# Reshaping a minibinder against adenylate kinase

A lone proline, set in a glycine-rich loop, stands out among the many arginines of this site on adenylate kinase from Streptococcus thermophilus. The enzyme was the target for an 82-residue minibinder. All structures and outcomes below were computed, and none was measured in a binding experiment.

Target sequence: MNLLIMGLPGAGKGTQAAKIVEEFGVAHISTGDMFRAAMANQTEMGRLAKSFIDKGELVPDEVTNGIVKERLAESDIAEKGFLLDGYPRTIEQAHALDETLKALDIKLDGVINIEVNPESLVERLSGRFICRSCGSTYHKVFNPTKVEGTCDVCGGHEFFQREDDKPETVKRRLDVNIAQGEPIIAHYRELGLVSDIQGNQDIDDVFADVKKAIAAIK

Starting binder: MITEEVYNSLTEEQKEALADLLIKAQFEIDDDDEPIEEKTYKGRLVTVYYEKGEGRIIIDLLNENNKEFSDEEAKEILLFLQ

The predicted pose of the binder on its target:
């Protein structure tokens, strides 16, 4: 079973990826971990990637695509299948992935797209506030003060929120992420591969829908 | 980009820590403005960003009213973030 997982920041993608790997026994392919492994093992593409990183530079897409190809060619992929997480991130990478899979004679079976209401994500991602007196951090929902308006640590009453944590800034970031992801999802939707999963549910209910979608593939 | 002089002054452990931050910046965050790391260091909130247009890691101390770290402090913090 060969899958992609996609979703906006905060949609619960990582939690569902872990559950898919546990339930179905597929190889979890995290792009960051692929890079770390390729460089540690000094593969052809790993050495090239290290040359950019040693200069403090980001790795070019051609090298990134090469590392993905090296990973997908490994024997455990043929035995277990895969779940690709964090790649593709651009339409150009999606096309490179299509070419790689064709060259390796690998069929992509589906794309699990975890959808979440953007307004819910704004609340989740923008809830942090900070005590001005001592710098202790809190979250409106997940880690509130014990007494409203009073810092648990120092007893201070003044709080602030960073500009990049404010709802309007978070909303703008989400809009950019939606616009960047839309061509990629559309590409796989045209191929009939996308399963849309409602992410605005408890973790176990989201995974139940994921299992149903995977069972329906084919 | 980190200057060649600063990069060459790093220990191998510091270079490995920087490489990990660059991998996180490129592959593990979804938004250029999202912090790579955010941890409490000696009672201070430290937020780390990658500024792609300038090719540099930015370390921000939130509760010190824009206090800048020295290069030596930044090198120490880099190892802690691992």
């Amino acid at each position: 079973m060969n899958l992609l997982i996609m979703g906006l920041p905060g949609a619960g993608k990582g939690t569902q990826a872990a559950k898919i790997v546990e339930e179905f026994g597929v190889a979890h392919i995290s792009t960051g971990d692929m890079f770390r492994a390729a460089m540690a093992n000094q593969t052809e593409m790993g050495r090239l990637a290290k040359s950019f990183i040693d200069k403090g530079e980001l790795v070019p897409d051609e090298v990134t695509n090469g590392i993905v190809k090296e990973r997908l060619a490994e024997s455990d992929i043929a035995e277990k299948g895969f779940l690709l997480d964090g790649y593709p991130r651009t339409i150009e990478q999606a096309h490179a992935l299509d070419e790689t899979l064709k060259a390796l004679d690998i069929k992509l079976d589906g794309v699990i797209n975890i959808e979440v209401n953007p307004e819910s994500l704004v609340e989740r991602l923008s809830g942090r506030f900070i005590c001005r007196s001592c710098g202790s951090t809190y979250h409106k929902v997940f880690n509130p003060t014990k007494v409203e308006g009073t810092c648990d640590v120092c007893g201070g009453h003044e709080f602030f929120q960073r500009e990049d944590d404010k709802p309007e800034t978070v909303k703008r970031r989400l809009d950019v992420n939606i616009a960047q992801g839309e061509p990629i999802i559309a590409h796989y939707r045209e191929l009939g591969l996308v399963s849309d999963i409602q992410g605005n549910q408890d973790i176990d209910d989201v995974f139940a829908d994921v299992k149903k979608a995977i069972a329906a593939i084919k | 980009m980190i200057t060649e002089e600063v990069y060459n002054s790093l220990t191998e452990e510091q270079k490995e820590a920087l490489a990990d931050l660059l991998i996180k910046a490129q592959f593990e965050i979804d938004d250029d403005d999202e912090p790579i790391e955010e941890k409490t260091y000696k009672g201070r909130l430290v937020t780390v960003y990658y500024e792609k247009g300038e090719g540099r890691i930015i370390i921000d101390l939130l509760n010190e009213n824009n206090k800048e770290f020295s290069d030596e402090e930044a090198k120490e913090i880099l190892l802690f973030l691992q």

The starting binder had no reliable predicted placement on the target. Each mutant was built from the best design so far and compared with it, and only improvements were carried forward.

## 1. Gly55 to Phe

Changing Gly55 to Phe made no predicted difference. A flexible binder loop residue gained a bulky ring, but neither version docked convincingly, so there were no contacts to compare.

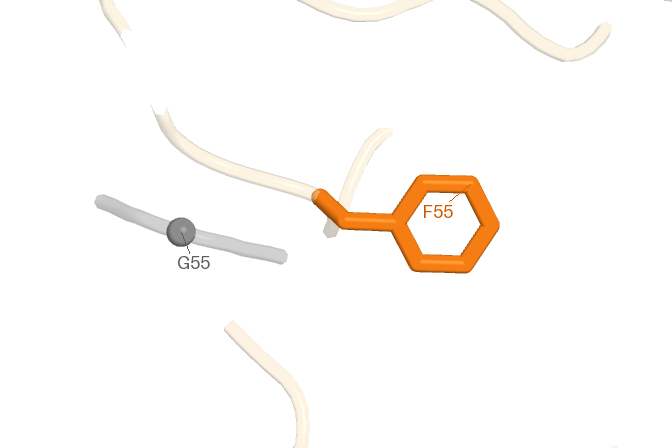
Gly55 to Phe, with the old binder overlaid on the new pose; close-ups show old side chains in gray, new ones in orange and target residues in blue, though none is near enough here. Dashes in these pictures mark polar contacts in a single prediction; the description keeps to bonds found in a majority of the models.

## 2. Ile29 to Gln

With Ile29 to Gln, the modelled interaction stayed just as poor. Making this hydrophobic loop residue polar left the binder's placement unresolved.

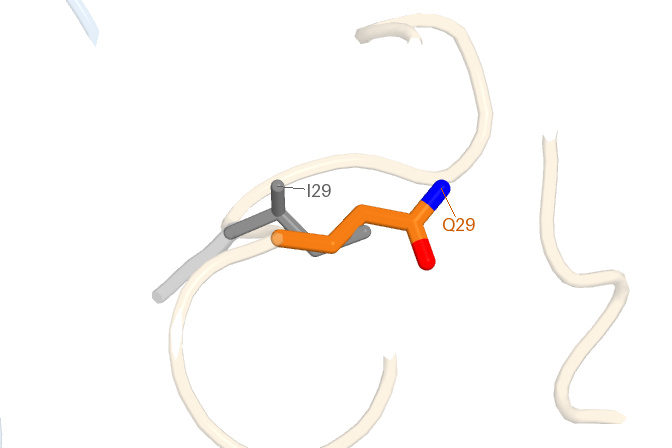
Ile29 to Gln, with no target residue near enough to draw.

## 3. Leu22 to Val, Glu28 to Asp and Glu38 to Ile

Together, Leu22 to Val, Glu28 to Asp and Glu38 to Ile were predicted to be neutral. Shortening two side chains in the second helix and removing a charge from the first strand produced no dependable interface.

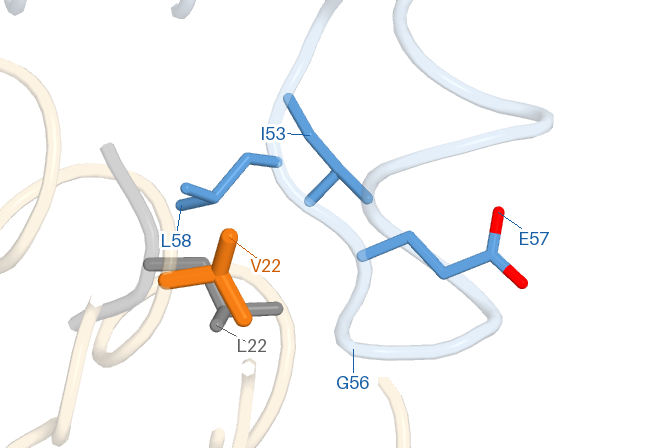
Leu22 to Val, with target Ile53, Gly56, Glu57 and Leu58.

## 4. Gln26 to Ile, Thr47 to Glu and Asp60 to Met

Combining Gln26 to Ile, Thr47 to Glu and Asp60 to Met left the prediction equally poor. These lay in the second helix, second strand and third strand, respectively. Without a settled complex, the result said little about any of them.

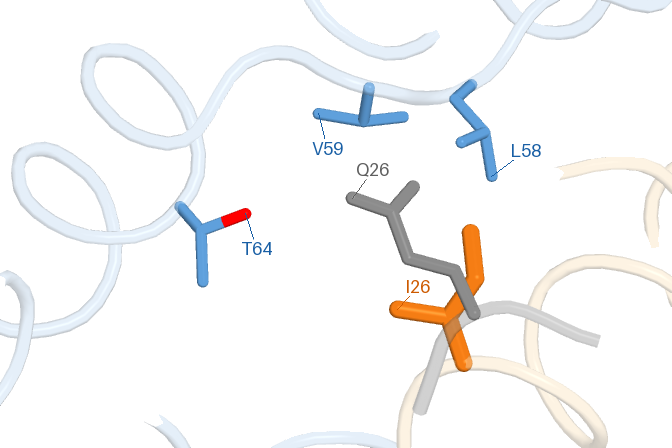
Gln26 to Ile, with target Leu58, Val59 and Thr64.

## 5. Lys52 to Arg, Gly53 to Ile and Asn65 to Asp

Lys52 to Arg, Gly53 to Ile and Asn65 to Asp were jointly predicted to be advantageous, and all three were kept. The binder now had a credible placement. In its second strand, Arg52 grazed target Leu58, while Ile53 made no consistent target contact. Its loop residue Asp65 formed a salt bridge with target Arg132.

Isoleucine suits strands better than glycine and may have steadied the fold, but no single mutation could be given the credit.

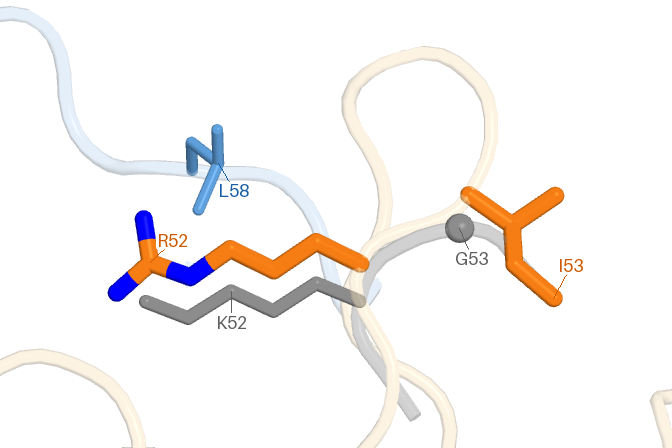
Lys52 to Arg and Gly53 to Ile, with target Leu58.

## 6. Asn66 to Ser

Asn66 to Ser was predicted to be tolerated, without benefit. The shorter loop side chain lost its hydrogen bond to target Arg162, as did binder Tyr49. Binder Pro35 and Glu38 settled against that arginine instead, perhaps compensating.

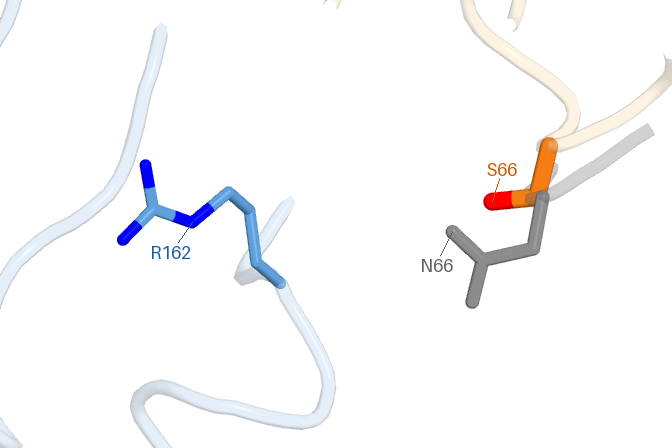
Asn66 to Ser, with target Arg162.

## 7. Glu28 to Gln

After Glu28 to Gln, the modelled interaction got far weaker. From the second helix, the glutamate had rested against target Gly32 and formed a salt bridge with target Arg36, despite the like charge of target Asp33 nearby. With glutamine, the binder no longer docked reliably. Because the two side chains are similar in size, the charge was probably what mattered.

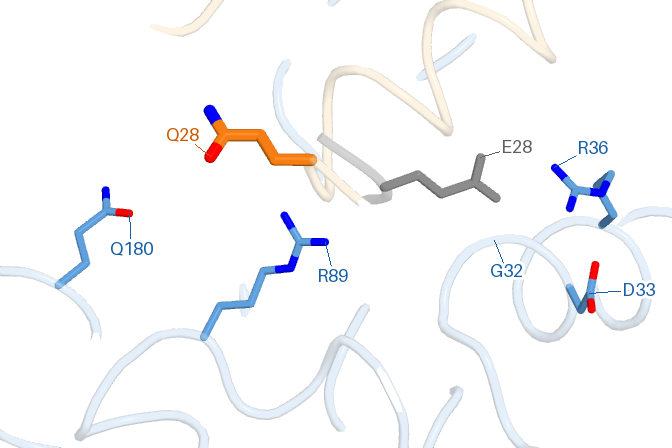
Glu28 to Gln, with target Gly32, Asp33, Arg36, Arg89 and Gln180.

## 8. Asp31 to Leu

Asp31 to Leu made the modelled interaction stronger and was carried forward. This loop aspartate had formed a salt bridge with target Arg173 and a hydrogen bond to target Asn177. Leucine gave up both bonds but nestled among target Pro9, Arg173, Leu174 and Asn177.

Proline, leucine and the carbon stem of arginine offer nonpolar surface. Covering it was apparently worth more than polar bonds that must compete with water.

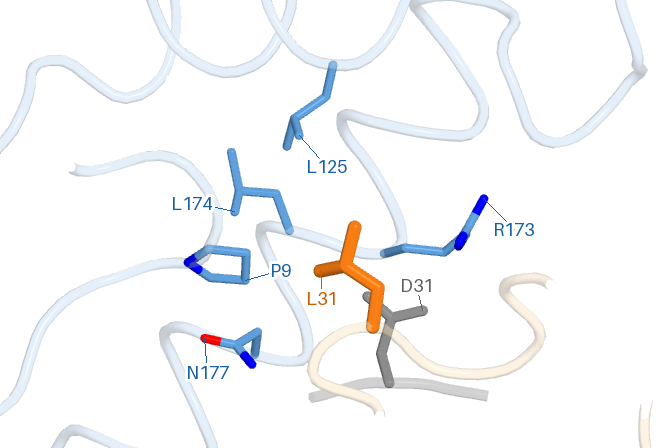
Asp31 to Leu, with target Pro9, Leu125, Arg173, Leu174 and Asn177.

## 9. Leu45 to Phe

The prediction for Leu45 to Phe was essentially unchanged. In the second strand, leucine already lay against target Ile130 and Phe160. The ring kept both contacts and reached target Gly135, but the extra coverage brought no clear gain.

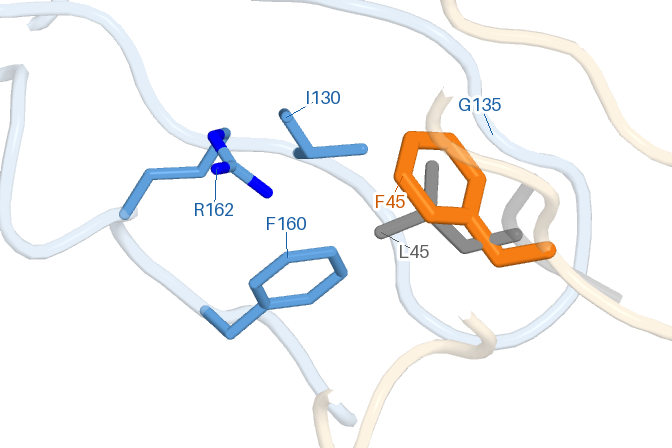
Leu45 to Phe, with target Ile130, Gly135, Phe160 and Arg162.

## 10. Ala19 to Met

Ala19 to Met was tolerated in the model but offered no advantage. Alanine in the second helix had only brushed target Ile53, whereas methionine lay against target Met39, Ile53 and Asp54. Binder Ile23 meanwhile lost its contact with target Ile53, suggesting that one contact had been traded for another.

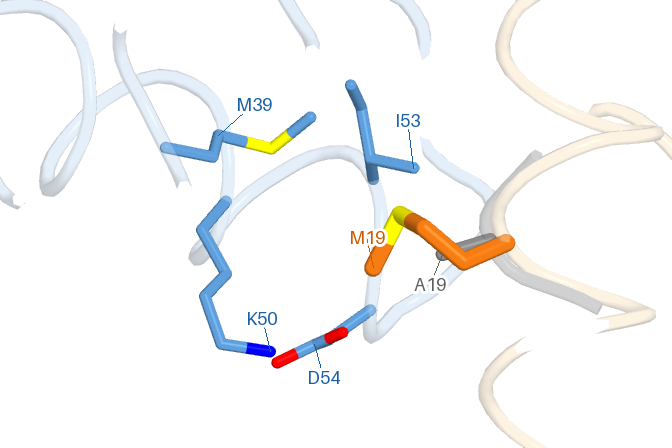
Ala19 to Met, with target Met39, Lys50, Ile53 and Asp54.

## 11. Asp65 to Gln

With Asp65 to Gln, the modelled interaction held steady. The salt bridge to target Arg132 disappeared, while binder Thr40 gained hydrogen bonds to the target backbone at Cys131 and Arg132. The bridge therefore seemed dispensable in this design, although Asp65 stayed.

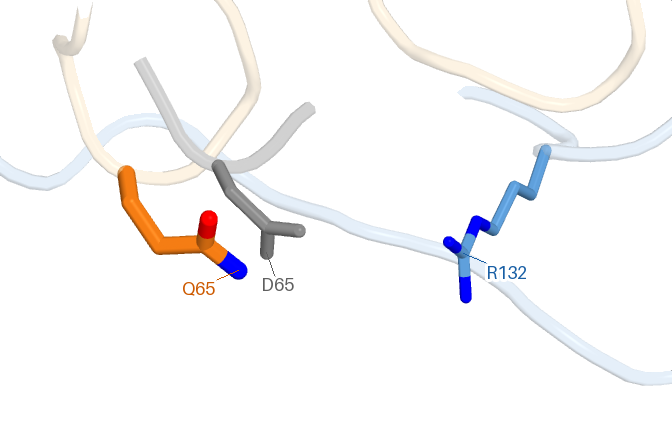
Asp65 to Gln, with target Arg132.

## 12. Asp32 to Glu

Asp32 to Glu was predicted to be slightly advantageous and joined the best design so far. Both loop residues used their backbone to hydrogen-bond with target Arg173, so the local contacts did not explain the small gain. A hydrogen bond regained between binder Tyr49 and target Asp164 may have contributed.

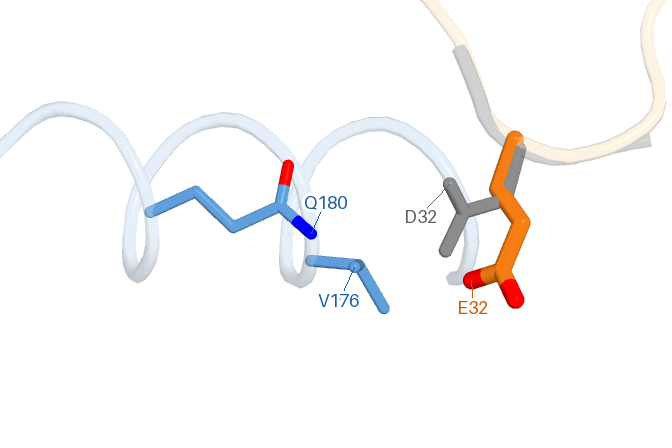
Asp32 to Glu, with target Val176 and Gln180.

## 13. Glu64 to Pro

Changing Glu64 to Pro had little predicted effect. The loop glutamate had scarcely reached target Arg132, while the proline ring sat against both that residue and target Phe160. Binder Tyr49 lost hydrogen bonds to target Arg162 and Asp164, possibly cancelling the benefit.

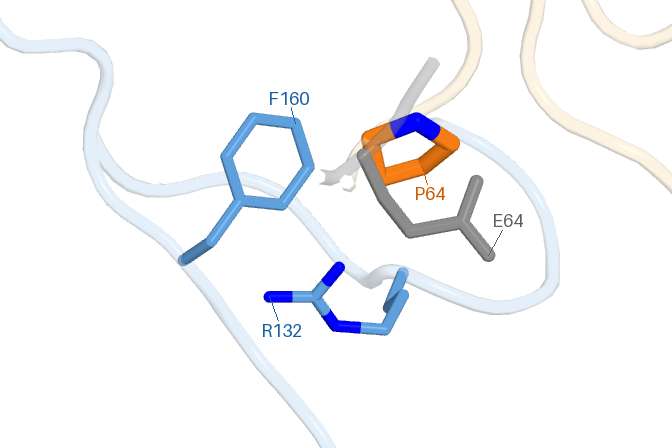
Glu64 to Pro, with target Arg132 and Phe160.

## 14. Pro35 to Asp

Pro35 to Asp was predicted to be severely damaging. The loop proline had made no lasting target contact. Aspartate formed salt bridges with target Arg162 and Arg173 and a backbone hydrogen bond to target Asp164, but also approached that residue's negative charge.

Nearby, binder Ile29 lost its backbone hydrogen bond to target Arg89, and binder Asp30 lost contacts with target Pro9 and Asn177. Charge repulsion, or a loop rearranged without proline's rigidity, may have outweighed the new bridges.

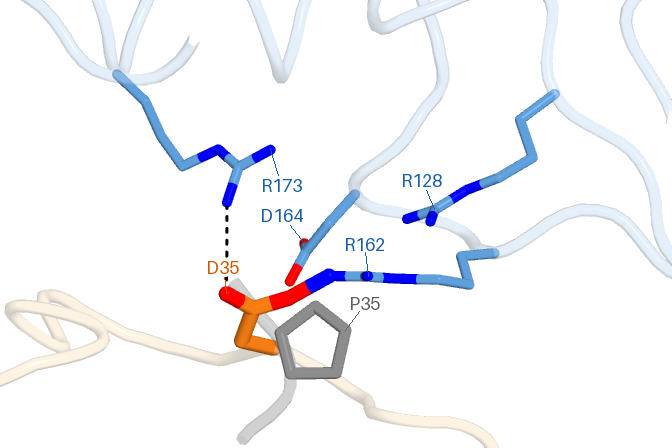
Pro35 to Asp, with target Arg128, Arg162, Asp164 and Arg173.

## 15. Leu45 to Phe

Repeated in the binder that now carried Glu32, Leu45 to Phe was again predicted to be merely tolerated. This time the ring exchanged leucine's contact with target Phe160 for contacts with target Ile130 and Gly135. Either hydrophobic side chain seemed adequate, and leucine remained.

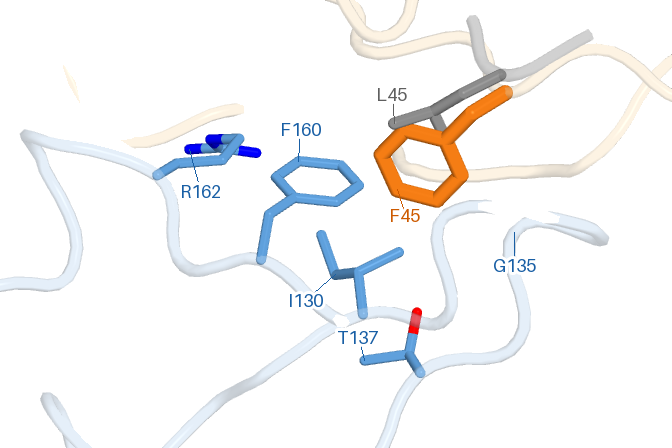
Leu45 to Phe, with target Ile130, Gly135, Thr137, Phe160 and Arg162.

## 16. Leu22 to Arg

With Leu22 to Arg, the modelled interaction got stronger, and the mutation was kept. Arginine preserved this helix position's contacts with target Ile53 and Gly56 and added hydrogen bonds to the backbone of target Ile53 and Asp54. Its long stem probably stood in for leucine while its tip satisfied carbonyl oxygens at the end of a target helix.

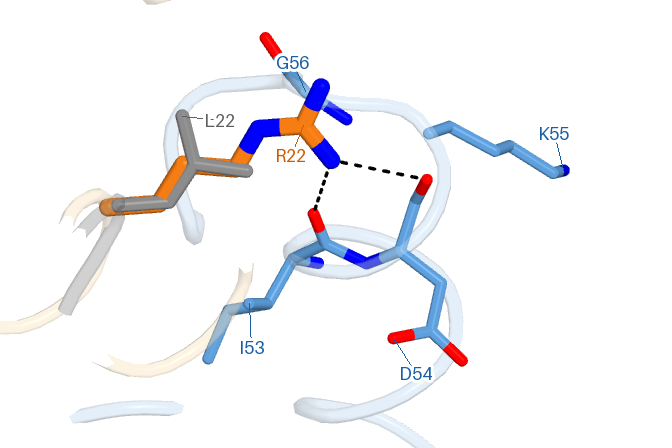
Leu22 to Arg, with target Ile53, Asp54, Lys55 and Gly56.

## 17. Ile57 to Gln

Ile57 to Gln made the modelled interaction much weaker. In the third strand, isoleucine had leaned on target Leu58 and shared a backbone hydrogen bond with target Gly56. The mutant had no trustworthy placement. Glutamine could in principle make the same backbone bond, so the loss of a hydrophobic, strand-favoring side chain was the likelier cause.

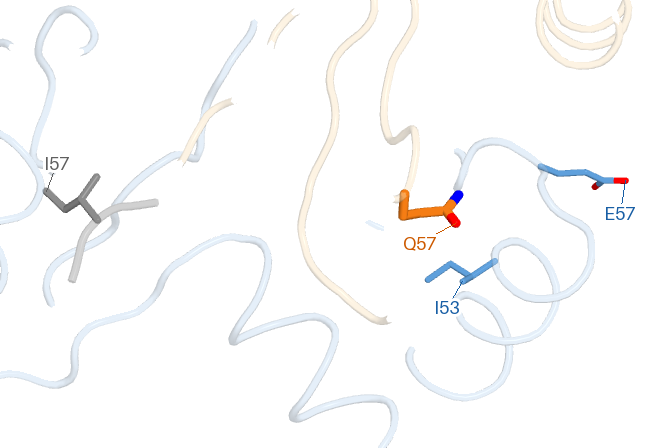
Ile57 to Gln, with the old binder overlaid on the new pose beside target Ile53 and Glu57.

## What the target wants from a binder

Mutant 16 was the best design overall: MITEEVYNSLTEEQKEALADLRIKAQFEIDLEDEPIEEKTYKGRLVTVYYERIEGRIIIDLLNEDNKEFSDEEAKEILLFLQ

It carried Leu22 to Arg, Asp31 to Leu, Asp32 to Glu, Lys52 to Arg, Gly53 to Ile and Asn65 to Asp. Its modelled interaction was far stronger than that of the starting binder, although the interface was predicted with only moderate confidence.

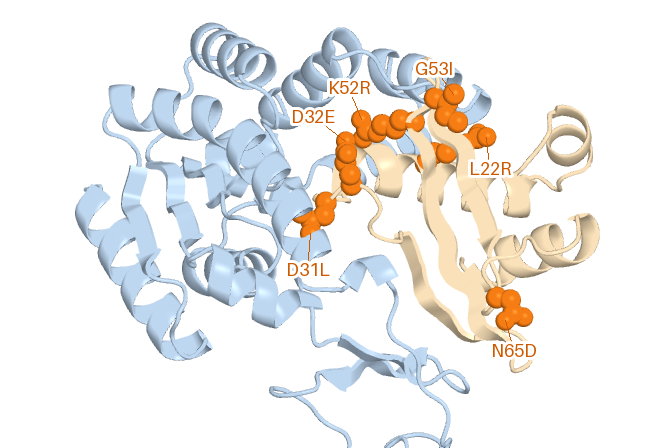
The final complex, with the target in pale blue, the binder in pale orange and side chains that differ from the start as orange spheres.

The binder's second helix and the following loop carried much of the interface. There the predictions favored arginine at position 22 to reach the target backbone, a negatively charged glutamate at 28 facing target Arg36, and a hydrophobic leucine at 31 beside target Pro9 and Leu174. Glutamate was slightly preferred to aspartate at 32. Binder Ile23, Gln26, Phe27 and Asp30 also made several contacts, but none was tested alone.

Among the strands, the predictions favored hydrophobic isoleucine at 57 against target Leu58 and accepted either leucine or phenylalanine at 45. Extra contact at binder positions 19 and 64 earned nothing clear. The changes to avoid, according to the model, were neutralizing Glu28, making Ile57 polar, and replacing Pro35 with an acid near target Asp164, even though that acid added salt bridges.